Scientist: The target is a DUF2442 domain-containing protein from Fibrobacter.

Its sequence is: MYREDIEKIEPVNEGLRLSAKDGRTATLFFAMFDRLKQASPEQRLDFRMSFGGLRWDSLDEDISYDSIFEPENFPLRLSIALRPINMSEVARRLGIQQSLMAAYMNGSKHPSPERQKMICDEIHKIGRELLEV

The starting minibinder is: NPSSPPPTEIQKTVLEVLLEVVETYLRRGEYRLAQAVMRSIERFVREYGPGMRRLFRRLWRRLRRR

Co-folded model of the target and the binder:
């Protein structure tokens, strides 16, 4: 993704909302970047568009458009962290049919209290695993 | 609150766990990992309805105050 693919950038309370010409939107959250989190409101808005990303000269910070829109395409360690809780994986771990898990997630079926607890416990387990890599 | 179904317990658990992961990555200085997980949270919230958006904003305000 390059500068020419960006339609607009709008300041919002939590950061910068980027809109691409293809209709995608994504939010750069200031709190996720130490230099931007600690910066003043004026410094946060003092950026320029480079060919491949946003540049804050006063903060010495560069953030690529690709990392904002598709963070999962970055280095292997980052790609591992980008596999947040996948309900298909939860279903596989628990021996639940994929179609049944999808029905639970869209609300067309409701799990029993026992099955709900089992699913939620597995979600917590996956969260702990993400933190151990 | 009443204009759409509230988040299910499974959906709420997913959001809470992902935000705990984000918070921990931030404490460790893993800022790029935290941003990656926030993108997944954004997609999840968008997929599962307005009640999830309201829950996210409440939890996000708590995280932002740190």
């Amino acid at each position: 993704m390059y500068r020419e693919d960006i339609e607009k950038i709008e300041p919002v309370n939590e950061g910068l909302r980027l809109s691409a010409k293809d209709g995608r939107t994504a939010t750069l959250f200031f709190a996720m970047f130490d230099r931007l989190k600690q910066a003043s409101p004026e410094q946060r808005l003092d950026f320029r568009m480079s060919f491949g990303g946003l540049r804050w000269d006063s903060l010495d910070e560069d953030i690529s458009y690709d990392s904002i829109f598709e963070p999962e395409n970055f280095p292997l360690r980052l790609s591992i962290a980008l596999r947040p809780i996948n309900m298909s994986e939860v279903a596989r771990r628990l021996g639940i049919q994929q179609s049944l898990m999808a029905a639970y997630m869209n609300g067309s079926k409701h799990p029993s209290p026992e099955r709900q607890k089992m699913i939620c416990d597995e979600i917590h387990k996956i969260g702990r695993e993400l933190l151990e890599v | 609150n009443p204009s759409s179904p509230p988040p299910t317990e499974i959906q709420k658990t997913v959001l809470e766990v992902l935000l705990e992961v984000v918070e921990t990555y931030l404490r460790r200085g893993e800022y790029r990992l935290a941003q990656a997980v926030m993108r997944s949270i954004e997609r999840f919230v968008r997929e599962y309805g307005p009640g999830m958006r309201r829950l996210f904003r409440r939890l996000w305000r708590r995280l932002r105050r740190r």

Colleague: All the structures and binding effects here are computed predictions, not measurements.

Scientist: Do R32E and R39E leave the binder's affinity intact?

Colleague: Predicted affinity actually rises sharply, making this variant the incumbent, the design that changes build on until another beats it. Binder Arg39 lies against target Ala26 and Pro71 and hydrogen-bonds to the Phe69 backbone, whereas Glu39 only grazes target Leu82. The binder resettles, bringing its Val37 onto target Ala81 and its Arg43 to the Leu82 backbone. Binder Glu32 meets target Phe74 more fully than arginine does, though near the like-charged Glu70. The new seating may explain the gain, but neither change is isolated.

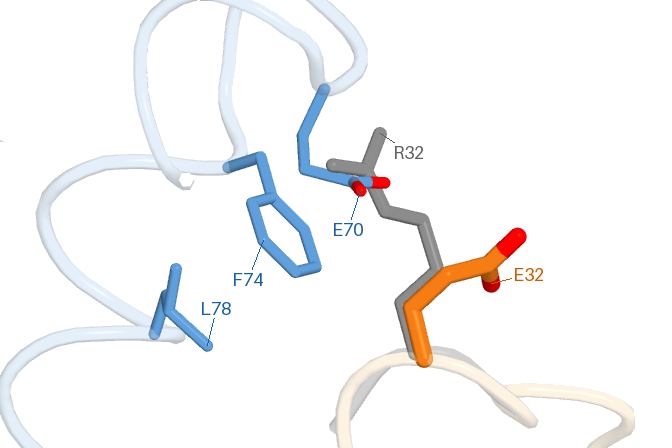
R32E beside target Glu70, Phe74 and Leu78, with the old side chain gray, the new one orange and target residues blue. The close-ups each come from a single predicted structure, whose polar contacts are dashed; only those that persist from model to model count as bonds in the text.

Scientist: Is the variant with L18W and Y48R a weaker or stronger partner?

Colleague: Much weaker, the predictions suggest. Binder Leu18 rests on target Pro84 and Ile85, while Trp18 keeps only Ile85. Binder position 48 trades packing against target Met105 for a hydrogen bond to its backbone. The binder moves, and its Val17, Val37 and Ser40 lose contacts, perhaps because tryptophan is too bulky beside this target loop.

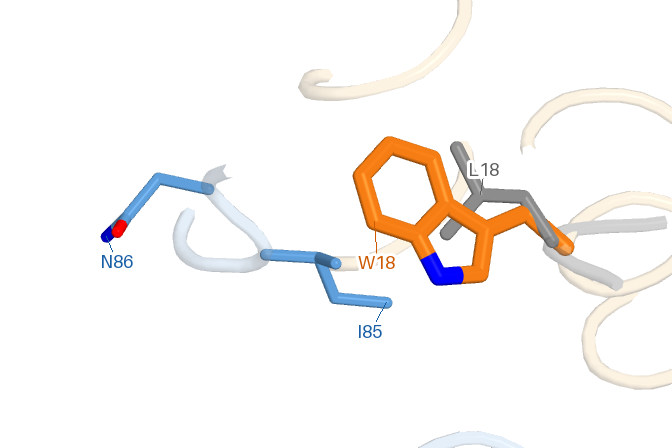
L18W near target Ile85 and Asn86, with the old binder overlaid on the new pose.

Scientist: True or false: V37A with Y48D would outperform the incumbent.

Colleague: False, it is predicted to fall far short. Binder Val37 touches target Ala81 and binder Tyr48 touches target Met105, but neither shorter replacement holds a contact. The salt bridge from binder Glu30 to target Arg77 also goes as the binder shifts. Losing nonpolar surface at separate sites is a plausible cause.

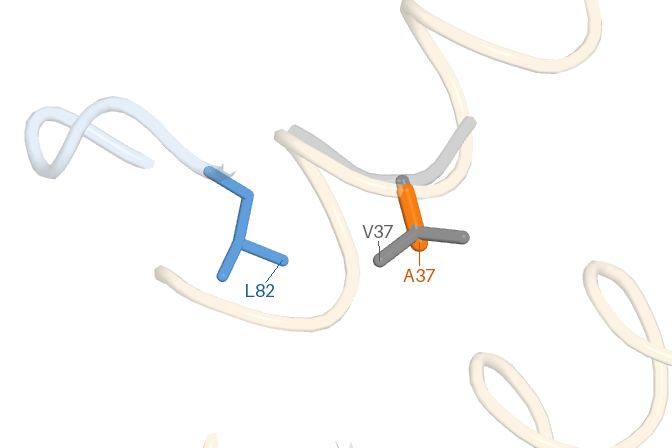
V37A near target Leu82, with the old binder overlaid on the new pose.

Scientist: Briefly, what do L18Q, V21P and F44I do to binding?

Colleague: They impair it, as modelled. Binder Gln18 hydrogen-bonds to the backbone of target Arg83 and Ile85 in place of leucine's packing. Binder position 21 moves from target Leu131 to Leu82, and position 44 from target Met105 to Arg83 and Pro84. Proline may distort the first helix, whose Thr24 and Tyr25 also leave target Leu131.

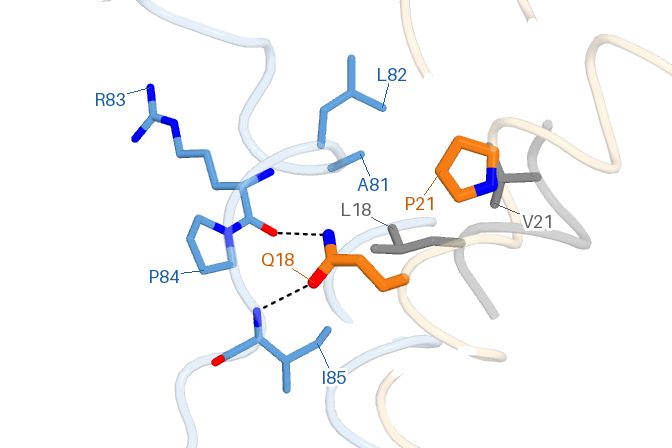
L18Q and V21P along target Ala81 to Ile85, with the old binder overlaid on the new pose.

Scientist: Sort I10L with L33E into a bin: stronger binder, weaker binder, or no change.

Colleague: A far weaker binder, by prediction. Binder Leu10 keeps isoleucine's contacts with target Met105 and Ile119 and adds Tyr104. Binder Leu33, however, nestles against target Phe74, Arg77 and Leu78, and Glu33 holds none of them. Despite the arginine, that patch seems to want a hydrophobic partner.

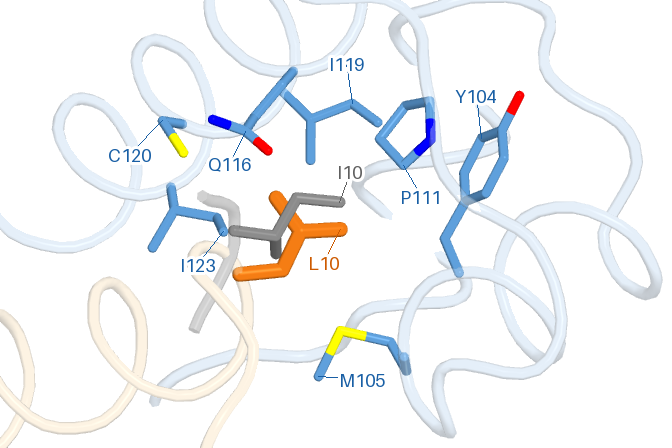
I10L among target residues including Tyr104, Met105 and Ile119.

Scientist: Does affinity survive T13F, V14Y and L18R?

Colleague: No, predicted affinity drops steeply. In the incumbent, Thr13 sits against target Cys120, Ile123 and His124, Val14 against target Ile123, and Leu18 against target Pro84 and Ile85. Larger side chains might crowd this face, but the variant cannot be placed reliably, so there are no new contacts to support that idea.

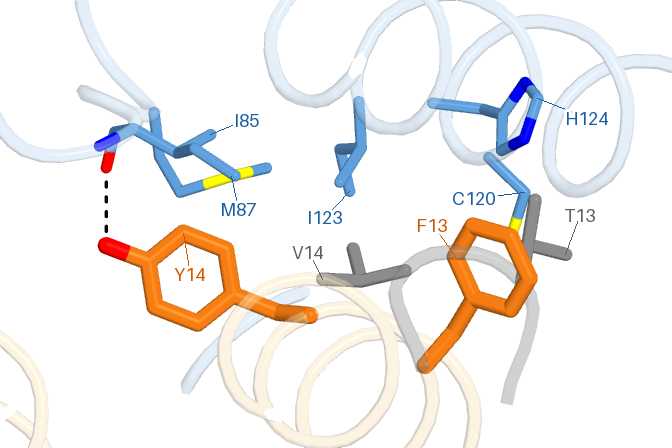
V14Y and T13F with target Ile85, Met87, Cys120, Ile123 and His124.

Scientist: Do L18V, E32N and F44M make a weaker or stronger partner?

Colleague: A much weaker one is expected. Binder Val18 retains target Ile85 but misses Pro84, binder Asn32 lets go of target Phe74, and binder Met44 merely brushes target Ile85 where phenylalanine leans on Met105. The binder shifts as well. Thinner packing in several places probably adds up.

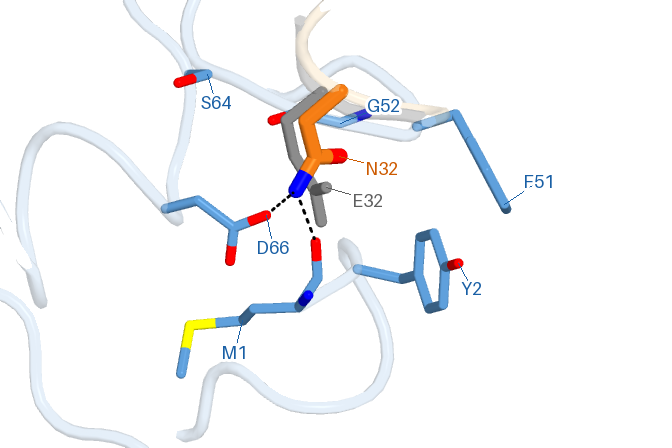
E32N with target Phe51, Ser64 and Asp66 among the residues drawn, and the old binder overlaid on the new pose.

Scientist: True or false: E32R, E47R and Y48H together would beat the incumbent.

Colleague: True, the variant is predicted to bind better, and all three changes carry forward. Restored binder Arg32 still lies on target Phe74, without putting a negative charge beside Glu70. Binder His48 keeps tyrosine's contact with target Met105, and position 47 has no lasting contact before or after. Relief of repulsion is a reasonable explanation, though the changes are not separated.

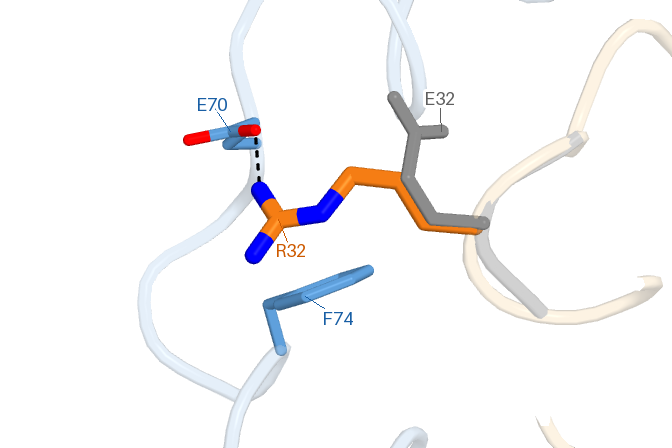
E32R beside target Glu70 and Phe74, with the old binder overlaid on the new pose.

Scientist: In brief, R32I with L33F, and binding?

Colleague: Computed binding is impaired. Binder Ile32 only skims target Phe74 and Leu78, whereas arginine rests against Phe74. Binder Phe33 meets the same target residues as leucine: Phe74, Arg77 and Leu78. The loss may come from reduced contact at 32, although a poorer fit of the ring at 33 is also possible.

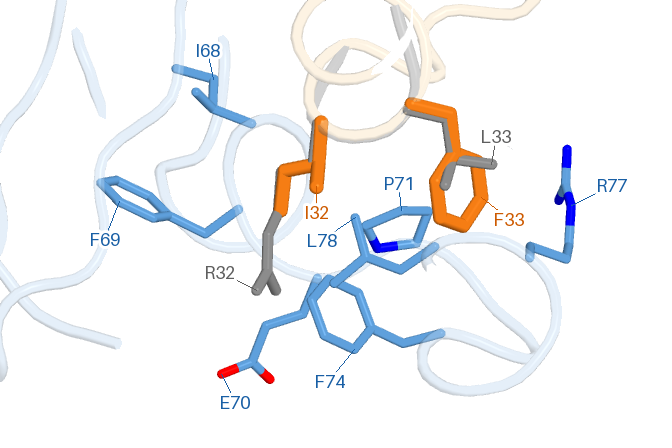
L33F and R32I near target Phe74, Arg77 and Leu78, with the old binder overlaid on the new pose.

Scientist: Where does L18K with A36L belong: stronger, weaker, or unchanged?

Colleague: Weaker, by a wide predicted margin. Binder Lys18 loses target Pro84. Binder Ala36 fits against target Ala81 and Leu82, while Leu36 reaches Met32 and Leu82 instead. The binder's Arg32 and Leu33 come away from target Phe74, suggesting that extra bulk at 36 may lever the second helix out of place.

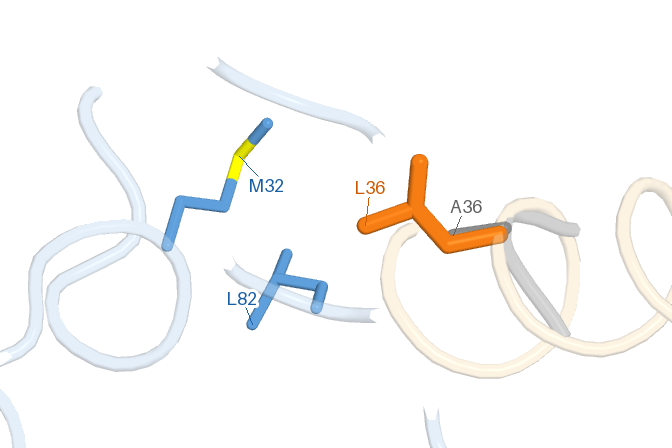
A36L with target Met32 and Leu82, and the old binder overlaid on the new pose.

Scientist: Do P5A and A36H leave affinity intact?

Colleague: No, modelled affinity falls a long way. Binder position 5, in a loop, makes no stable contact either way. Binder His36 touches target Leu78 in place of Ala81 and Leu82, and its neighbours Leu33 and Val37 lose target Phe74 and Ala81 respectively. That again suggests little room at 36.

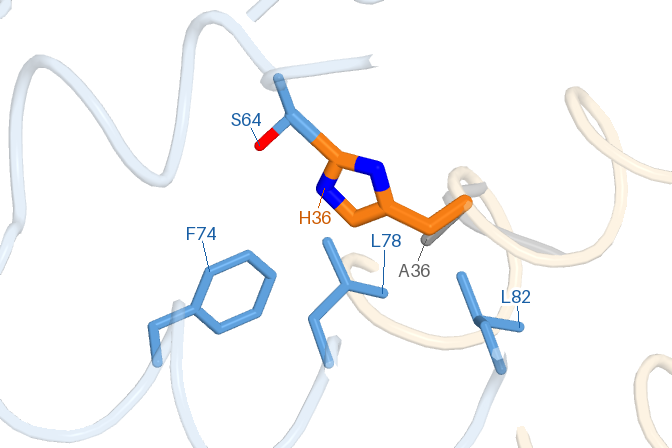
A36H with target Ser64, Phe74, Leu78 and Leu82.

Scientist: Is the E9W and R32W variant a weaker or stronger partner?

Colleague: Far weaker, according to the prediction. Binder Trp9 extends glutamate's contact with target Gln116 to Pro111, Ile119 and Cys120, and binder Trp32 stays on target Phe74. Yet the binder moves, its Ile10 leaving target Ile119 and its Leu18 leaving target Pro84. With other contacts gained too, the contacts do not clearly explain the loss.

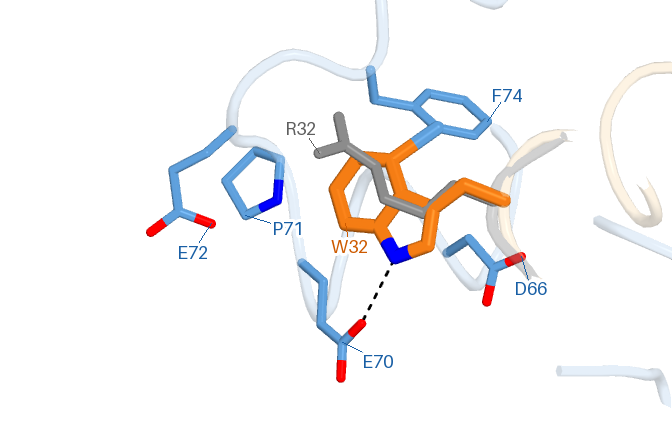
R32W near target Glu70, Pro71 and Phe74, with the old binder overlaid on the new pose.

Scientist: True or false: V17F, L26F and V37G would outperform the incumbent.

Colleague: False, predicted binding is much poorer, and no dependable bound arrangement emerges. Binder Val17 is tucked among target Ile85, Ile123 and His124, binder Val37 covers target Ala81, and binder Leu26 has no regular partner. Phenylalanine might overfill the site at 17, and glycine might loosen the second helix, but both are conjectures.

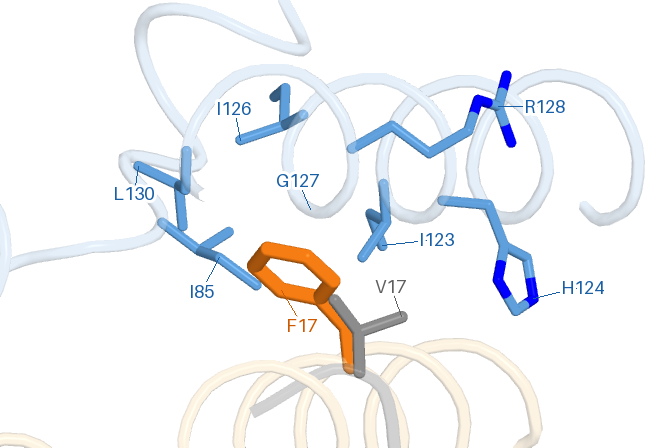
V17F near target Ile85, Ile123 and His124, with the variant overlaid on the earlier design's pose.

Scientist: Briefly, how do L18E, E30S and F44N affect binding?

Colleague: They are predicted to impair it severely. Binder Glu18 keeps leucine's contacts and adds a salt bridge to target Arg83. But binder Ser30 gives up the bridge to target Arg77, binder Asn44 leaves target Met105, and the shifted binder loses packing against target Phe74. The new charge pair apparently cannot make up for those losses.

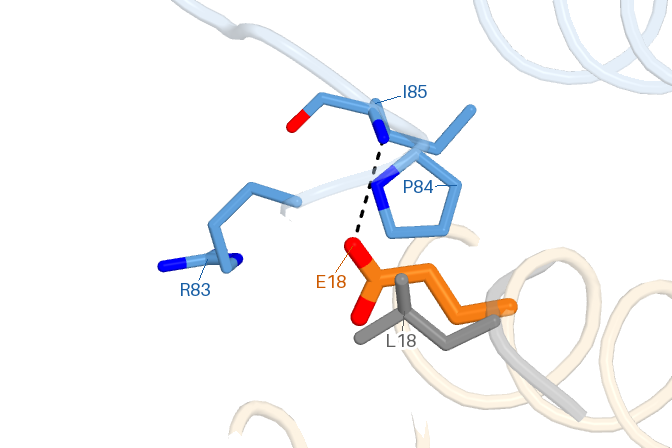
L18E beside target Arg83, Pro84 and Ile85, with the old binder overlaid on the new pose.

Scientist: Which bin takes E39R, S40V and R47K: stronger, weaker, or no change?

Colleague: Much weaker, as computed. Binder Arg39 returns to target Ala26, Phe69 and Pro71, its partners in the starting design. Binder Val40 loses serine's contact with target Pro84, binder Leu18 leaves that proline too, and position 47 remains unengaged. Arginine at 39 may draw the binder toward a less favorable seating, which fits the first variant, though valine could contribute.

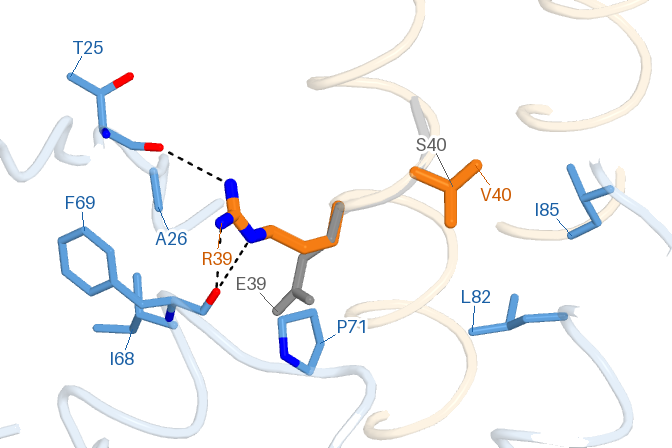
E39R and S40V near target Ala26, Phe69, Pro71 and Leu82, with the old binder overlaid on the new pose.

Scientist: Is affinity preserved with L18I, L33I and F44E?

Colleague: No, a large drop is predicted. Binder Ile18 only grazes target Ile85 and Leu130, binder Ile33 keeps target Leu78 but loses Phe74 and Arg77, and binder Glu44 abandons target Met105. Isoleucine branches closer to the backbone than leucine, so shape may matter alongside the lost aromatic ring.

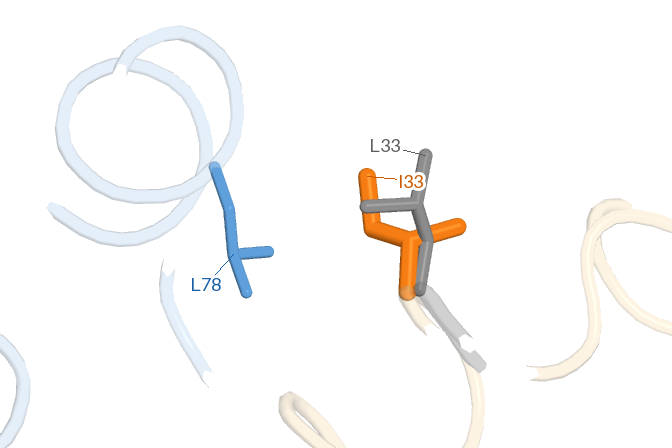
L33I beside target Leu78, with the old binder overlaid on the new pose.

Scientist: Does R32H with L33K give a weaker or stronger partner?

Colleague: Much weaker, it appears from the modelling. Binder His32 loses target Phe74, and binder Lys33 leaves leucine's patch to hydrogen-bond with the backbone of target Val133. The bridge from binder Glu30 to target Arg77 breaks as well. Like glutamate, lysine seems ill suited to the largely nonpolar site at 33.

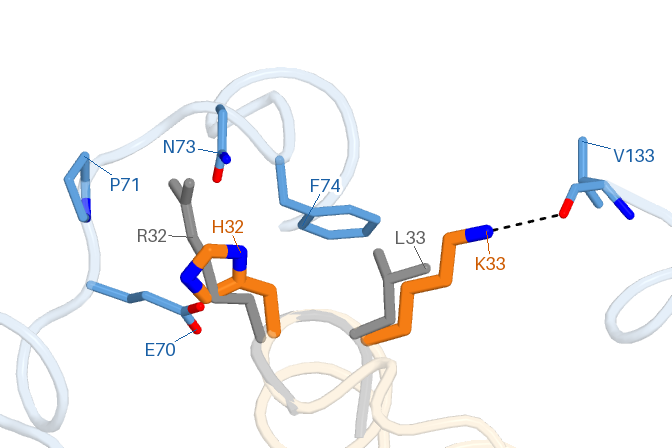
R32H and L33K with target Glu70, Phe74 and Val133, and the old binder overlaid on the new pose.

Scientist: Which design comes out best overall?

Colleague: The one carrying R39E, E47R and Y48H, with position 32 back at its original arginine. It is predicted to bind far better than the start, with a confidently modelled interface.

Its sequence is: NPSSPPPTEIQKTVLEVLLEVVETYLRRGEYRLAQAVMESIERFVRRHGPGMRRLFRRLWRRLRRR

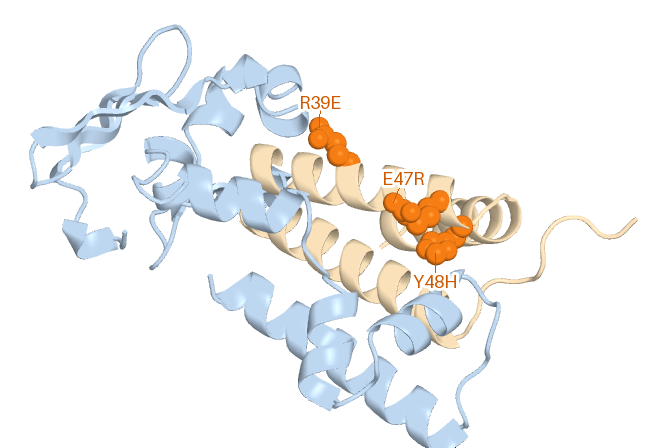
The final complex, with the target pale blue, the binder pale orange and the side chains changed by R39E, E47R and Y48H as orange spheres.

Scientist: What does this target want from a binder?

Colleague: Every variant combines changes, so preferences at single positions are inferences. On the binder's first helix, the predictions favor modest, mostly nonpolar side chains: Ile10, Thr13, Val14, Val17 and Val21 along the target helix bearing Ile119, Ile123 and Leu131, and Leu18 across target Pro84 and Ile85.

On the second helix, they favor Leu33 against target Phe74, Arg77 and Leu78, a small Ala36 and nonpolar Val37 at target Ala81, and rings at 44 and 48 against target Met105. Among charged binder residues, they favor Glu30 paired with target Arg77, Arg32 on target Phe74, and glutamate over arginine at 39.

They disfavor charge at 18, 33 or 44, bulk at 36, and trimming 37. Above all, they favor keeping this seating over adding contacts that displace it.